The target was a DUF4406 domain-containing protein from Flavobacterium.

Target sequence: MNQTIYIAGKVTGELPEPTTDKFKKKQIELEGKGFDVVNPIEVVNNVNENWHTAMEMCLQALESCDAIFMVPCYVDSKGAKVELKRAKEMGIQIYYNLKEII

Starting binder sequence: NKKQKKLFEKLEELFDKAIDLMELTEDEEDDAILQDISSPLGKILAVFREFGVDNVPEKIFKKIKKSYKKLEKEVEKAEKIVKKRLKYNQ

The two are predicted to dock like this:
């Protein structure tokens, strides 16, 4: 059974197409490393969703993950920083770059 | 070297505290201030990770030490504002 990894990064305030492509590229890379991937763009699946509701959906999805991958742009995202703190509380594996994944 | 690892740990604590405050506040101005504090903290932590937490070039480490002192004061100020606002709203 594959481990499940959540991708955390900046979504709000970004152009939709470049952002979707960025997360999809990371998803493919992580799938190539053997992970099942939770992509928050697909979890919310509504660009107009209320921030609190979207955040609640993403945190719930994160609760079922074994690891989290922090995309570098996360430093500029409140949502991704909250997700990082939740991941620390969960005690799951936190990755900041692909090199950390053996 | 031990000094650099210790500063990294202090920066992590400060970063986590800023995030805790962001989760506590319902005020948009407080939130914006904490975003402006936490973003550079995250970037500094990334610098440590790129070099190694005890292998940061001395020139860069000195700049980080100055930034830490400023950011520590900013987090302390933000904490007081958030906690006072929470008491007032109760």
């Amino acid at each position: 059974m594959n481990q499940t990894i959540y991708i955390a990064g900046k979504v709000t305030g970004e152009l939709p197409e470049p952002t979707t492509d960025k997360f999809k590229k990371k998803q493919i890379e992580l799938e190539g490393k053997g992970f099942d991937v939770v992509n928050p763009i697909e979890v919310v699946n509504n660009v107009n969703e209320n921030w609190h509701t979207a955040m609640e959906m993403c945190l719930q999805a994160l609760e079922s993950c074994d690891a989290i991958f922090m995309v570098p742009c996360y430093v500029d995202s409140k949502g991704a920083k909250v997700e990082l703190k939740r991941a620390k509380e969960m005690g799951i594996q936190i990755y900041y770059n692909l090199k950390e994944i053996i | 070297n031990k000094k650099q690892k210790k500063l990294f740990e202090k920066l992590e604590e400060l970063f986590d505290k800023a995030i805790d405050l962001m989760e506590l506040t319902e005020d948009e101005e407080d939130d914006a201030i904490l975003q402006d504090i936490s973003s550079p903290l995250g970037k500094i932590l990334a610098v440590f990770r790129e070099f190694g937490v005890d292998n940061v070039p001395e020139k860069i480490f000195k700049k980080i030490k100055k930034s830490y002192k400023k950011l520590e004061k900013e987090v302390e100020k933000a904490e007081k504002i958030v906690k006072k606002r929470l008491k007032y709203n109760q």

All the structures and binding outcomes here were computed; none was measured.

## Mutant 1

We began with two binder substitutions, Ile19→Gln and Lys43→Met. On helix 1, Ile19 lay against target Lys81 and Lys85. On helix 2, Lys43 touched target Val75 and formed a salt bridge with Asp76.

The pair was predicted to impair binding severely. No reliable pose emerged, perhaps because a nonpolar contact and a charge pair were removed together. The starting design remained our reference, the one to beat.

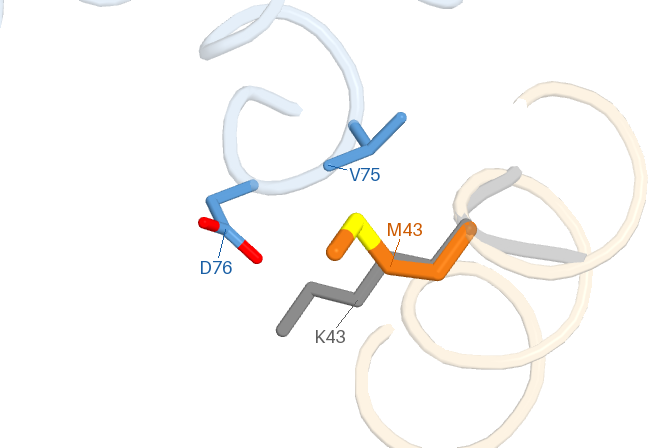
Lys43→Met overlaid on the earlier pose near Val75 and Asp76, with the old side chain gray, the new one orange and target residues blue. Only one of the repeated predictions is pictured each time, with dashes for its possible hydrogen bonds; the text counts only contacts that most of the models share.

## Mutant 2

Next came Gln35→Glu and Lys43→Glu, both on helix 2. Gln35 rested on target Lys78, while Lys43 paired with target Asp76.

Predicted binding was greatly impaired, again without a dependable pose. Glutamate at 43 may have repelled the aspartate that lysine had attracted.

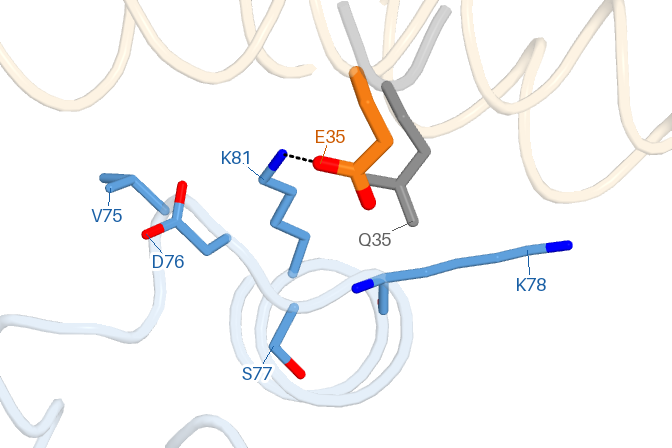
Gln35→Glu with target Asp76, Lys78 and Lys81.

## Mutant 3

Lys43→Arg changed the partner of target Asp76 again, while Ile44→Leu altered a neighbor with no lasting target contact.

This mutant was predicted to improve binding and became the reference. Arg43 kept the salt bridge, though not the packing against target Val75, and binder Ser39 gained a hydrogen bond to that valine's backbone. Leu44 stayed off the interface. Positive charge seemed to suit position 43, but either substitution could have supplied the gain.

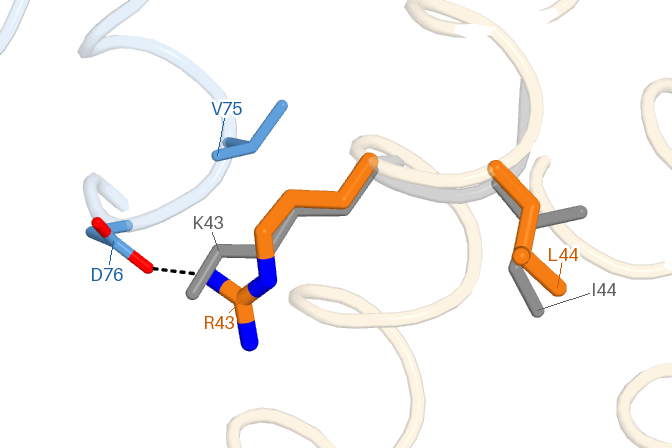
Lys43→Arg and Ile44→Leu with target Val75 and Asp76.

## Mutant 4

Here we had Phe15→Asp and Ser39→Thr. Phe15, on helix 1, nestled against target Tyr74, Lys81 and Leu84. Ser39 hydrogen-bonded to target Asp76, Lys81 and the Val75 backbone.

The model predicted impaired binding. Asp15 formed a salt bridge with target Lys81, Thr39 kept only the backbone bond, and contacts shifted at binder Ile19 and Gln35. The new charge pair probably could not repay the lost aromatic packing and hydrogen bonds.

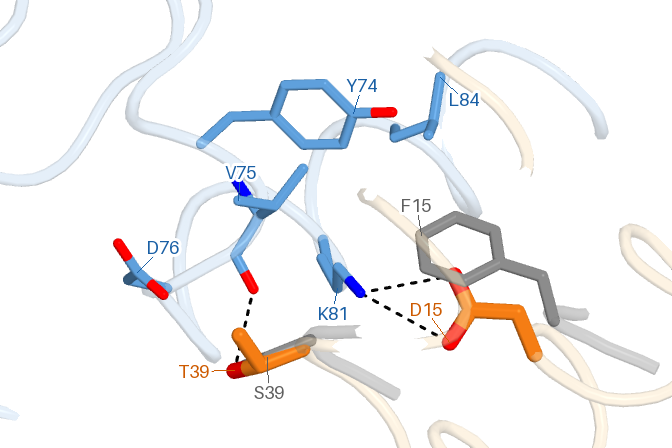
Ser39→Thr and Phe15→Asp with target Tyr74, Val75, Asp76, Lys81 and Leu84.

## Mutant 5

Asp16→Tyr replaced helix 1's salt-bridge partner for target Lys88. Arg49→Pro replaced a helix 2 residue that leaned on target Tyr96 and hydrogen-bonded to it.

Together they were predicted to impair binding. Tyr16 touched target Leu84, Lys85 and Lys88, and Pro49 touched target Tyr96 and Glu100. Despite new contacts elsewhere, the hydrogen bond to Tyr96 disappeared, as did binder Arg43's salt bridge. Proline, lacking a backbone amide hydrogen, may also have strained the helix.

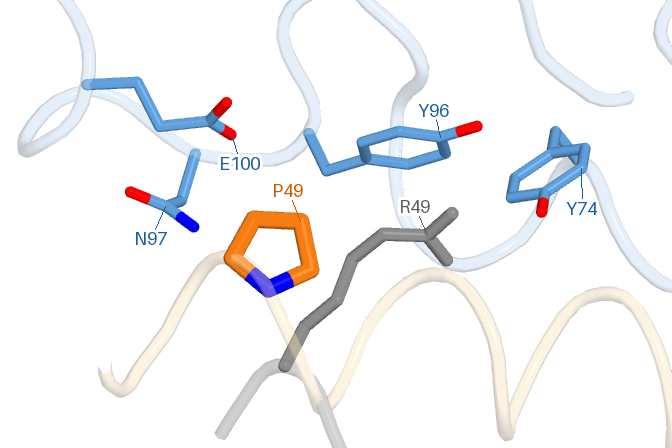
Arg49→Pro with target Tyr74, Tyr96, Asn97 and Glu100.

## Mutant 6

Ile19→Ala and Gln35→His both concerned the target's lysines: Ile19 contacted Lys81 and Lys85, and Gln35 contacted Lys78.

Computed binding was sharply impaired. His35 reached target Asp76, Ser77 and Lys78 and hydrogen-bonded to Lys81, but Ala19 held no contact, and binder Glu23 slipped off target Val82. Alanine was probably too short to cover the lysines' hydrocarbon stems.

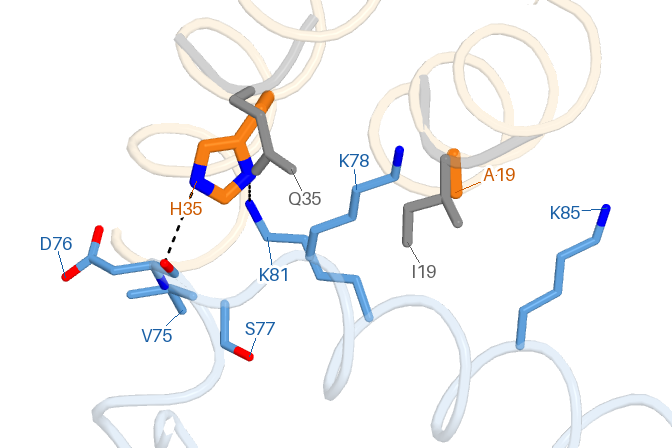
Gln35→His and Ile19→Ala with target Asp76, Ser77, Lys78, Lys81 and Lys85.

## Mutant 7

Glu23→Met on helix 1 came with Ile81→Arg on helix 3. Glu23 touched target Val82 and Lys85, forming a salt bridge with the latter. The binder's Ile81 had no regular target partner.

The substitutions were predicted to improve binding, and both entered the reference. Met23 touched only target Val82, and binder Arg81 remained unengaged. A nonpolar side chain may have suited the valine better, although the contacts alone did not explain the gain.

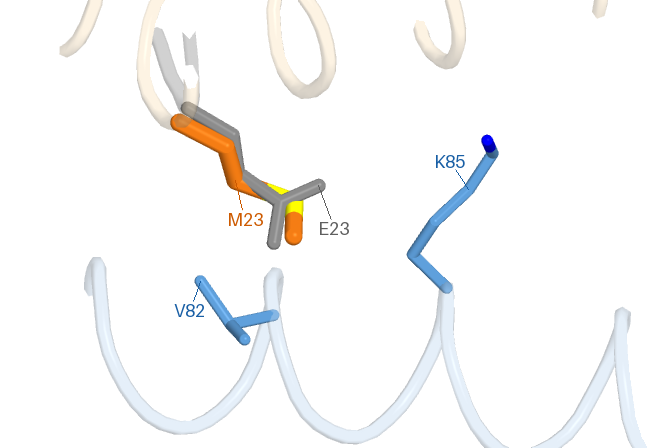
Glu23→Met with target Val82 and Lys85.

## Mutant 8

This mutant combined Ser38→Asp, Ser39→Tyr and Arg49→Val along helix 2. Both serines hydrogen-bonded to target Lys81, Ser39 also bonded to target Val75 and Asp76, and Arg49 held target Tyr96.

A severe impairment of binding was predicted, with no trustworthy placement. Tyrosine may have crowded a site suited to serine, though any of the three could have disrupted the hydrogen bonding.

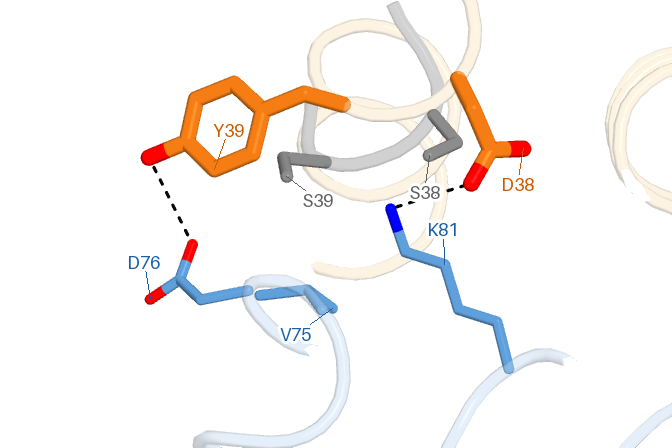
Ser39→Tyr and Ser38→Asp with target Val75, Asp76 and Lys81.

## Mutant 9

Phe15→Leu changed the ring lying against target Tyr74, Lys81 and Leu84, and Arg49→Glu changed the partner of target Tyr96.

These were predicted to impair binding greatly, and the binder could not be placed with confidence. Leucine may have filled the ring's space poorly, or glutamate may have failed to replace arginine's long, hydrogen-donating side chain.

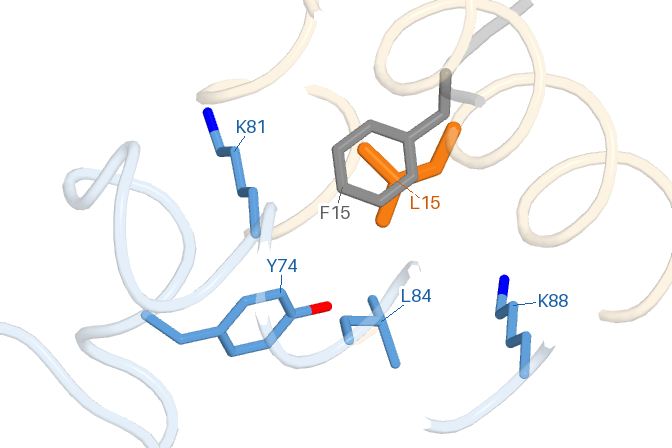
Phe15→Leu with target Tyr74, Lys81, Leu84 and Lys88.

## Mutant 10

Then came Met23→Ile, Ala32→Lys and Val47→Ile. Met23 touched target Val82, while the other two, on helix 2, had no persistent target contacts.

Predicted binding improved, so all three were carried into the reference. Ile23 reached both Val82 and Lys85 on the target, while Lys32 and Ile47 stayed uninvolved. The branched side chain plausibly fitted that patch better, but indirect help from its companions remained possible.

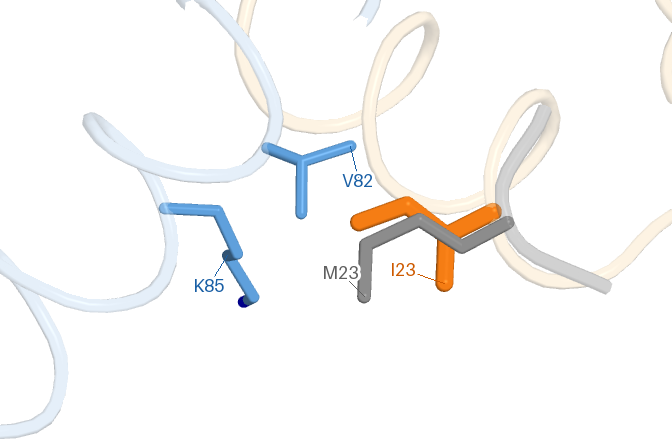
Met23→Ile with target Val82 and Lys85.

## Mutant 11

Gln35→Asp and Arg49→Tyr replaced the residues resting on target Lys78 and Tyr96, respectively.

The combination was predicted to impair binding heavily. Asp35 kept its contact and added a salt bridge and a backbone hydrogen bond to target Lys81, whereas Tyr49 only grazed Tyr96. That made position 49 the likelier cause.

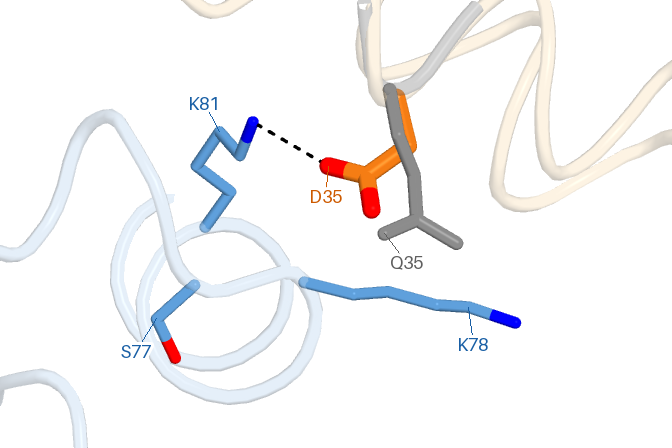
Gln35→Asp with target Ser77, Lys78 and Lys81.

## Mutant 12

Arg49→Tyr, opposite target Tyr96, was now paired with Glu28→Pro, at a helix 2 position outside the interface.

Modelled binding was again greatly impaired. Tyr49 lay against Tyr96 without arginine's hydrogen bond, and Pro28 gained no contact. The missing bond, or proline's effect on the helix, could have been responsible.

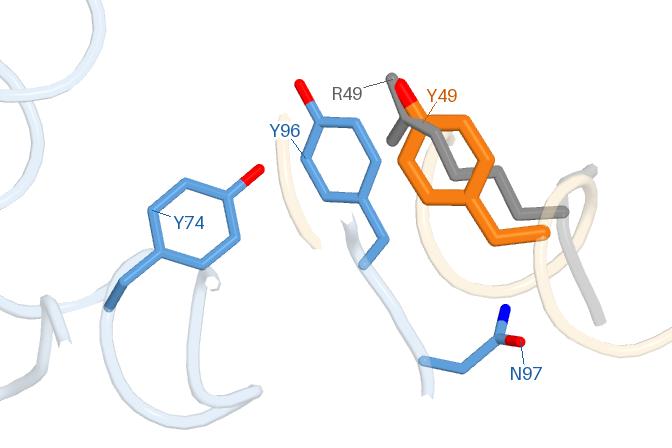
Arg49→Tyr with target Tyr74, Tyr96 and Asn97.

## Mutant 13

Here Asp31→Glu and Pro40→Ala joined Arg49→Tyr on helix 2. Asp31 formed a salt bridge with target Lys78, Pro40 had no stable target contact, and Arg49 bonded to target Tyr96.

The trio was predicted to impair binding strongly. Glu31 preserved its bridge, and binder Gln35 gained a backbone bond to target Lys81. Tyr49 offered only packing, so suspicion again fell on the loss of arginine.

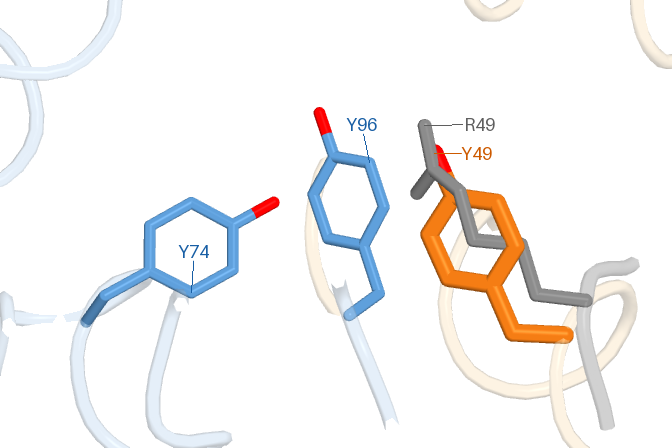
Arg49→Tyr with target Tyr74 and Tyr96.

## Mutant 14

Ala46→Val enlarged a helix 2 residue with no consistent target contact, while Arg49→Tyr again changed the partner of target Tyr96.

The prediction was for much impaired binding. Val46 brushed target Pro72, Tyr74 and Val75, and target Lys81 traded binder Phe15 for Met22. Tyr49 touched Tyr96 without a hydrogen bond, and the light new contacts apparently could not compensate.

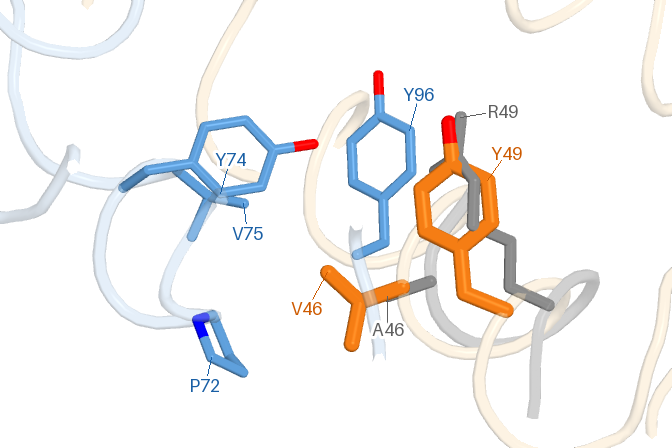
Arg49→Tyr and Ala46→Val with target Pro72, Tyr74, Val75 and Tyr96.

## Mutant 15

Leu34→Gly accompanied Arg49→Tyr. Leu34, on helix 2, made no sustained target contact, while Arg49 engaged target Tyr96.

This too was predicted to impair binding severely. Tyr49 kept only the packing, and Gly34 skimmed target Lys81. Target Lys78 left binder Asp31 and Gln35 for Asp30, suggesting that flexible glycine had also unsettled the helix.

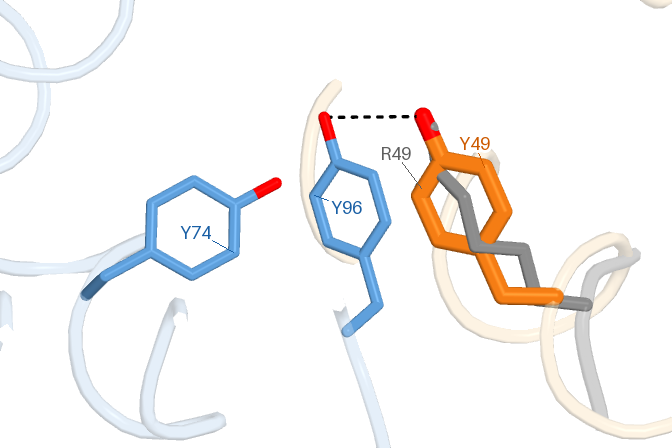
Arg49→Tyr beside target Tyr74 and Tyr96.

## Mutant 16

Leu14→Gly changed a helix 1 residue off the interface, alongside Arg49→Tyr at the contact with target Tyr96.

Expected binding was greatly impaired. Notably, Tyr49 did hydrogen-bond to Tyr96 this time, so that bond could not be the whole story. Binder Phe15, Met22 and Ile23 each lost a contact, possibly because glycine loosened helix 1.

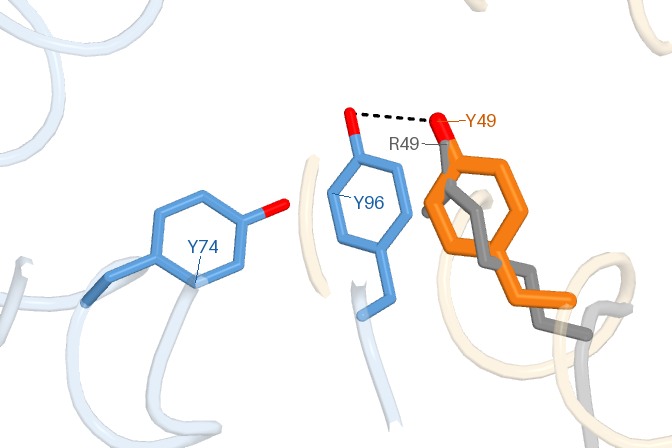
Arg49→Tyr shown with target Tyr74 and Tyr96.

## Mutant 17

Asp31→Glu and Gln35→Asp appeared together. Both original residues touched target Lys78, Asp31 with a salt bridge.

Predicted binding was essentially unchanged, and the reference stayed. Both replacements kept those contacts, Asp35 added a salt bridge and backbone bond to target Lys81, and binder Phe15 lost target Tyr74. This tolerance pointed toward Arg49→Tyr as the main liability in mutants 11 and 13.

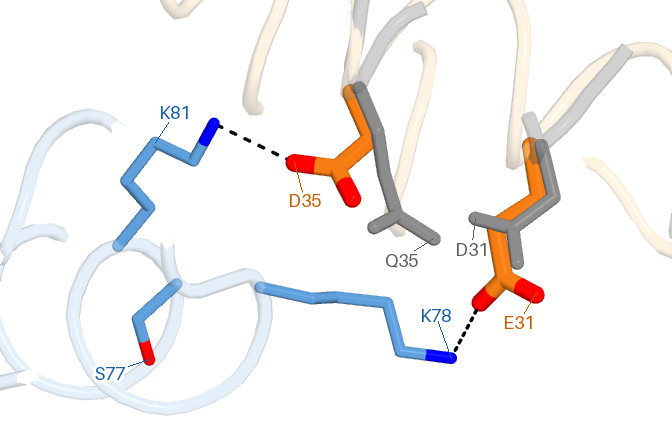
Gln35→Asp and Asp31→Glu with target Ser77, Lys78 and Lys81.

## Mutant 18

Ile23→Trp replaced the residue against target Val82 and Lys85, and Asp31→Asn replaced the charged partner of target Lys78.

They were predicted to impair binding substantially. Trp23 touched target Met55 and Val82 but not Lys85, Asn31 exchanged the salt bridge for a hydrogen bond, and binder Phe15 lost target Tyr74. Excess bulk, lost charge or both may have been to blame.

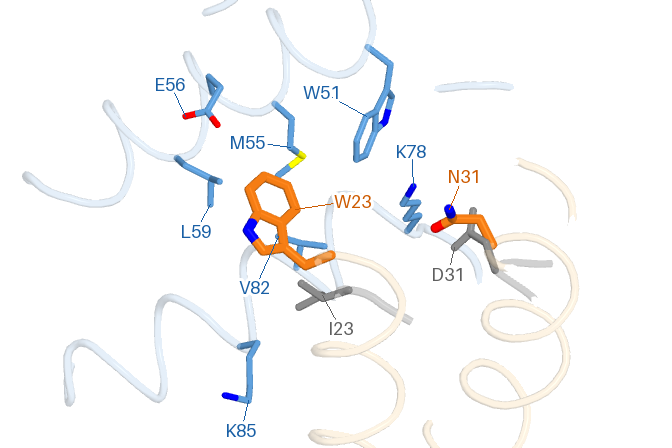
Ile23→Trp and Asp31→Asn with target Met55, Lys78, Val82 and Lys85.

## What the predictions favored

The best design was mutant 10, predicted to bind far better than the start. It carried Glu23→Ile, Ala32→Lys, Lys43→Arg, Ile44→Leu, Val47→Ile and Ile81→Arg.

Final binder sequence: NKKQKKLFEKLEELFDKAIDLMILTEDEEDDKILQDISSPLGRLLAIFREFGVDNVPEKIFKKIKKSYKKLEKEVEKAEKRVKKRLKYNQ

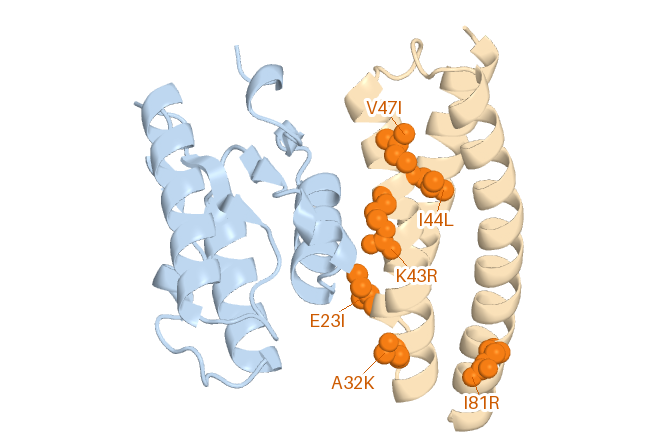
The final complex, with the target pale blue, the binder pale orange and side chains differing from the start as orange spheres.

So what did this target want? On binder helix 1, the predictions favored aromatic Phe15 and nonpolar Ile19, Met22 and Ile23, covering target Tyr74, Val82, Leu84 and the nearby lysines. Acidic binder residues at 16, 20 and 31 paired with target Lys88, Lys85 and Lys78, respectively.

On helix 2, they favored small hydrogen-bonding serines at 38 and 39, a positive charge at 43 facing target Asp76, and arginine at 49 against target Tyr96. Every mutant lacking Arg49 had poorer predicted binding.

The predictions argued against shrinking 15 or 19, adding great bulk at 23 or 39, removing the charge at 31 or 43, and introducing glycine or proline into the helices. Because substitutions always came in groups, each of these preferences remained an inference.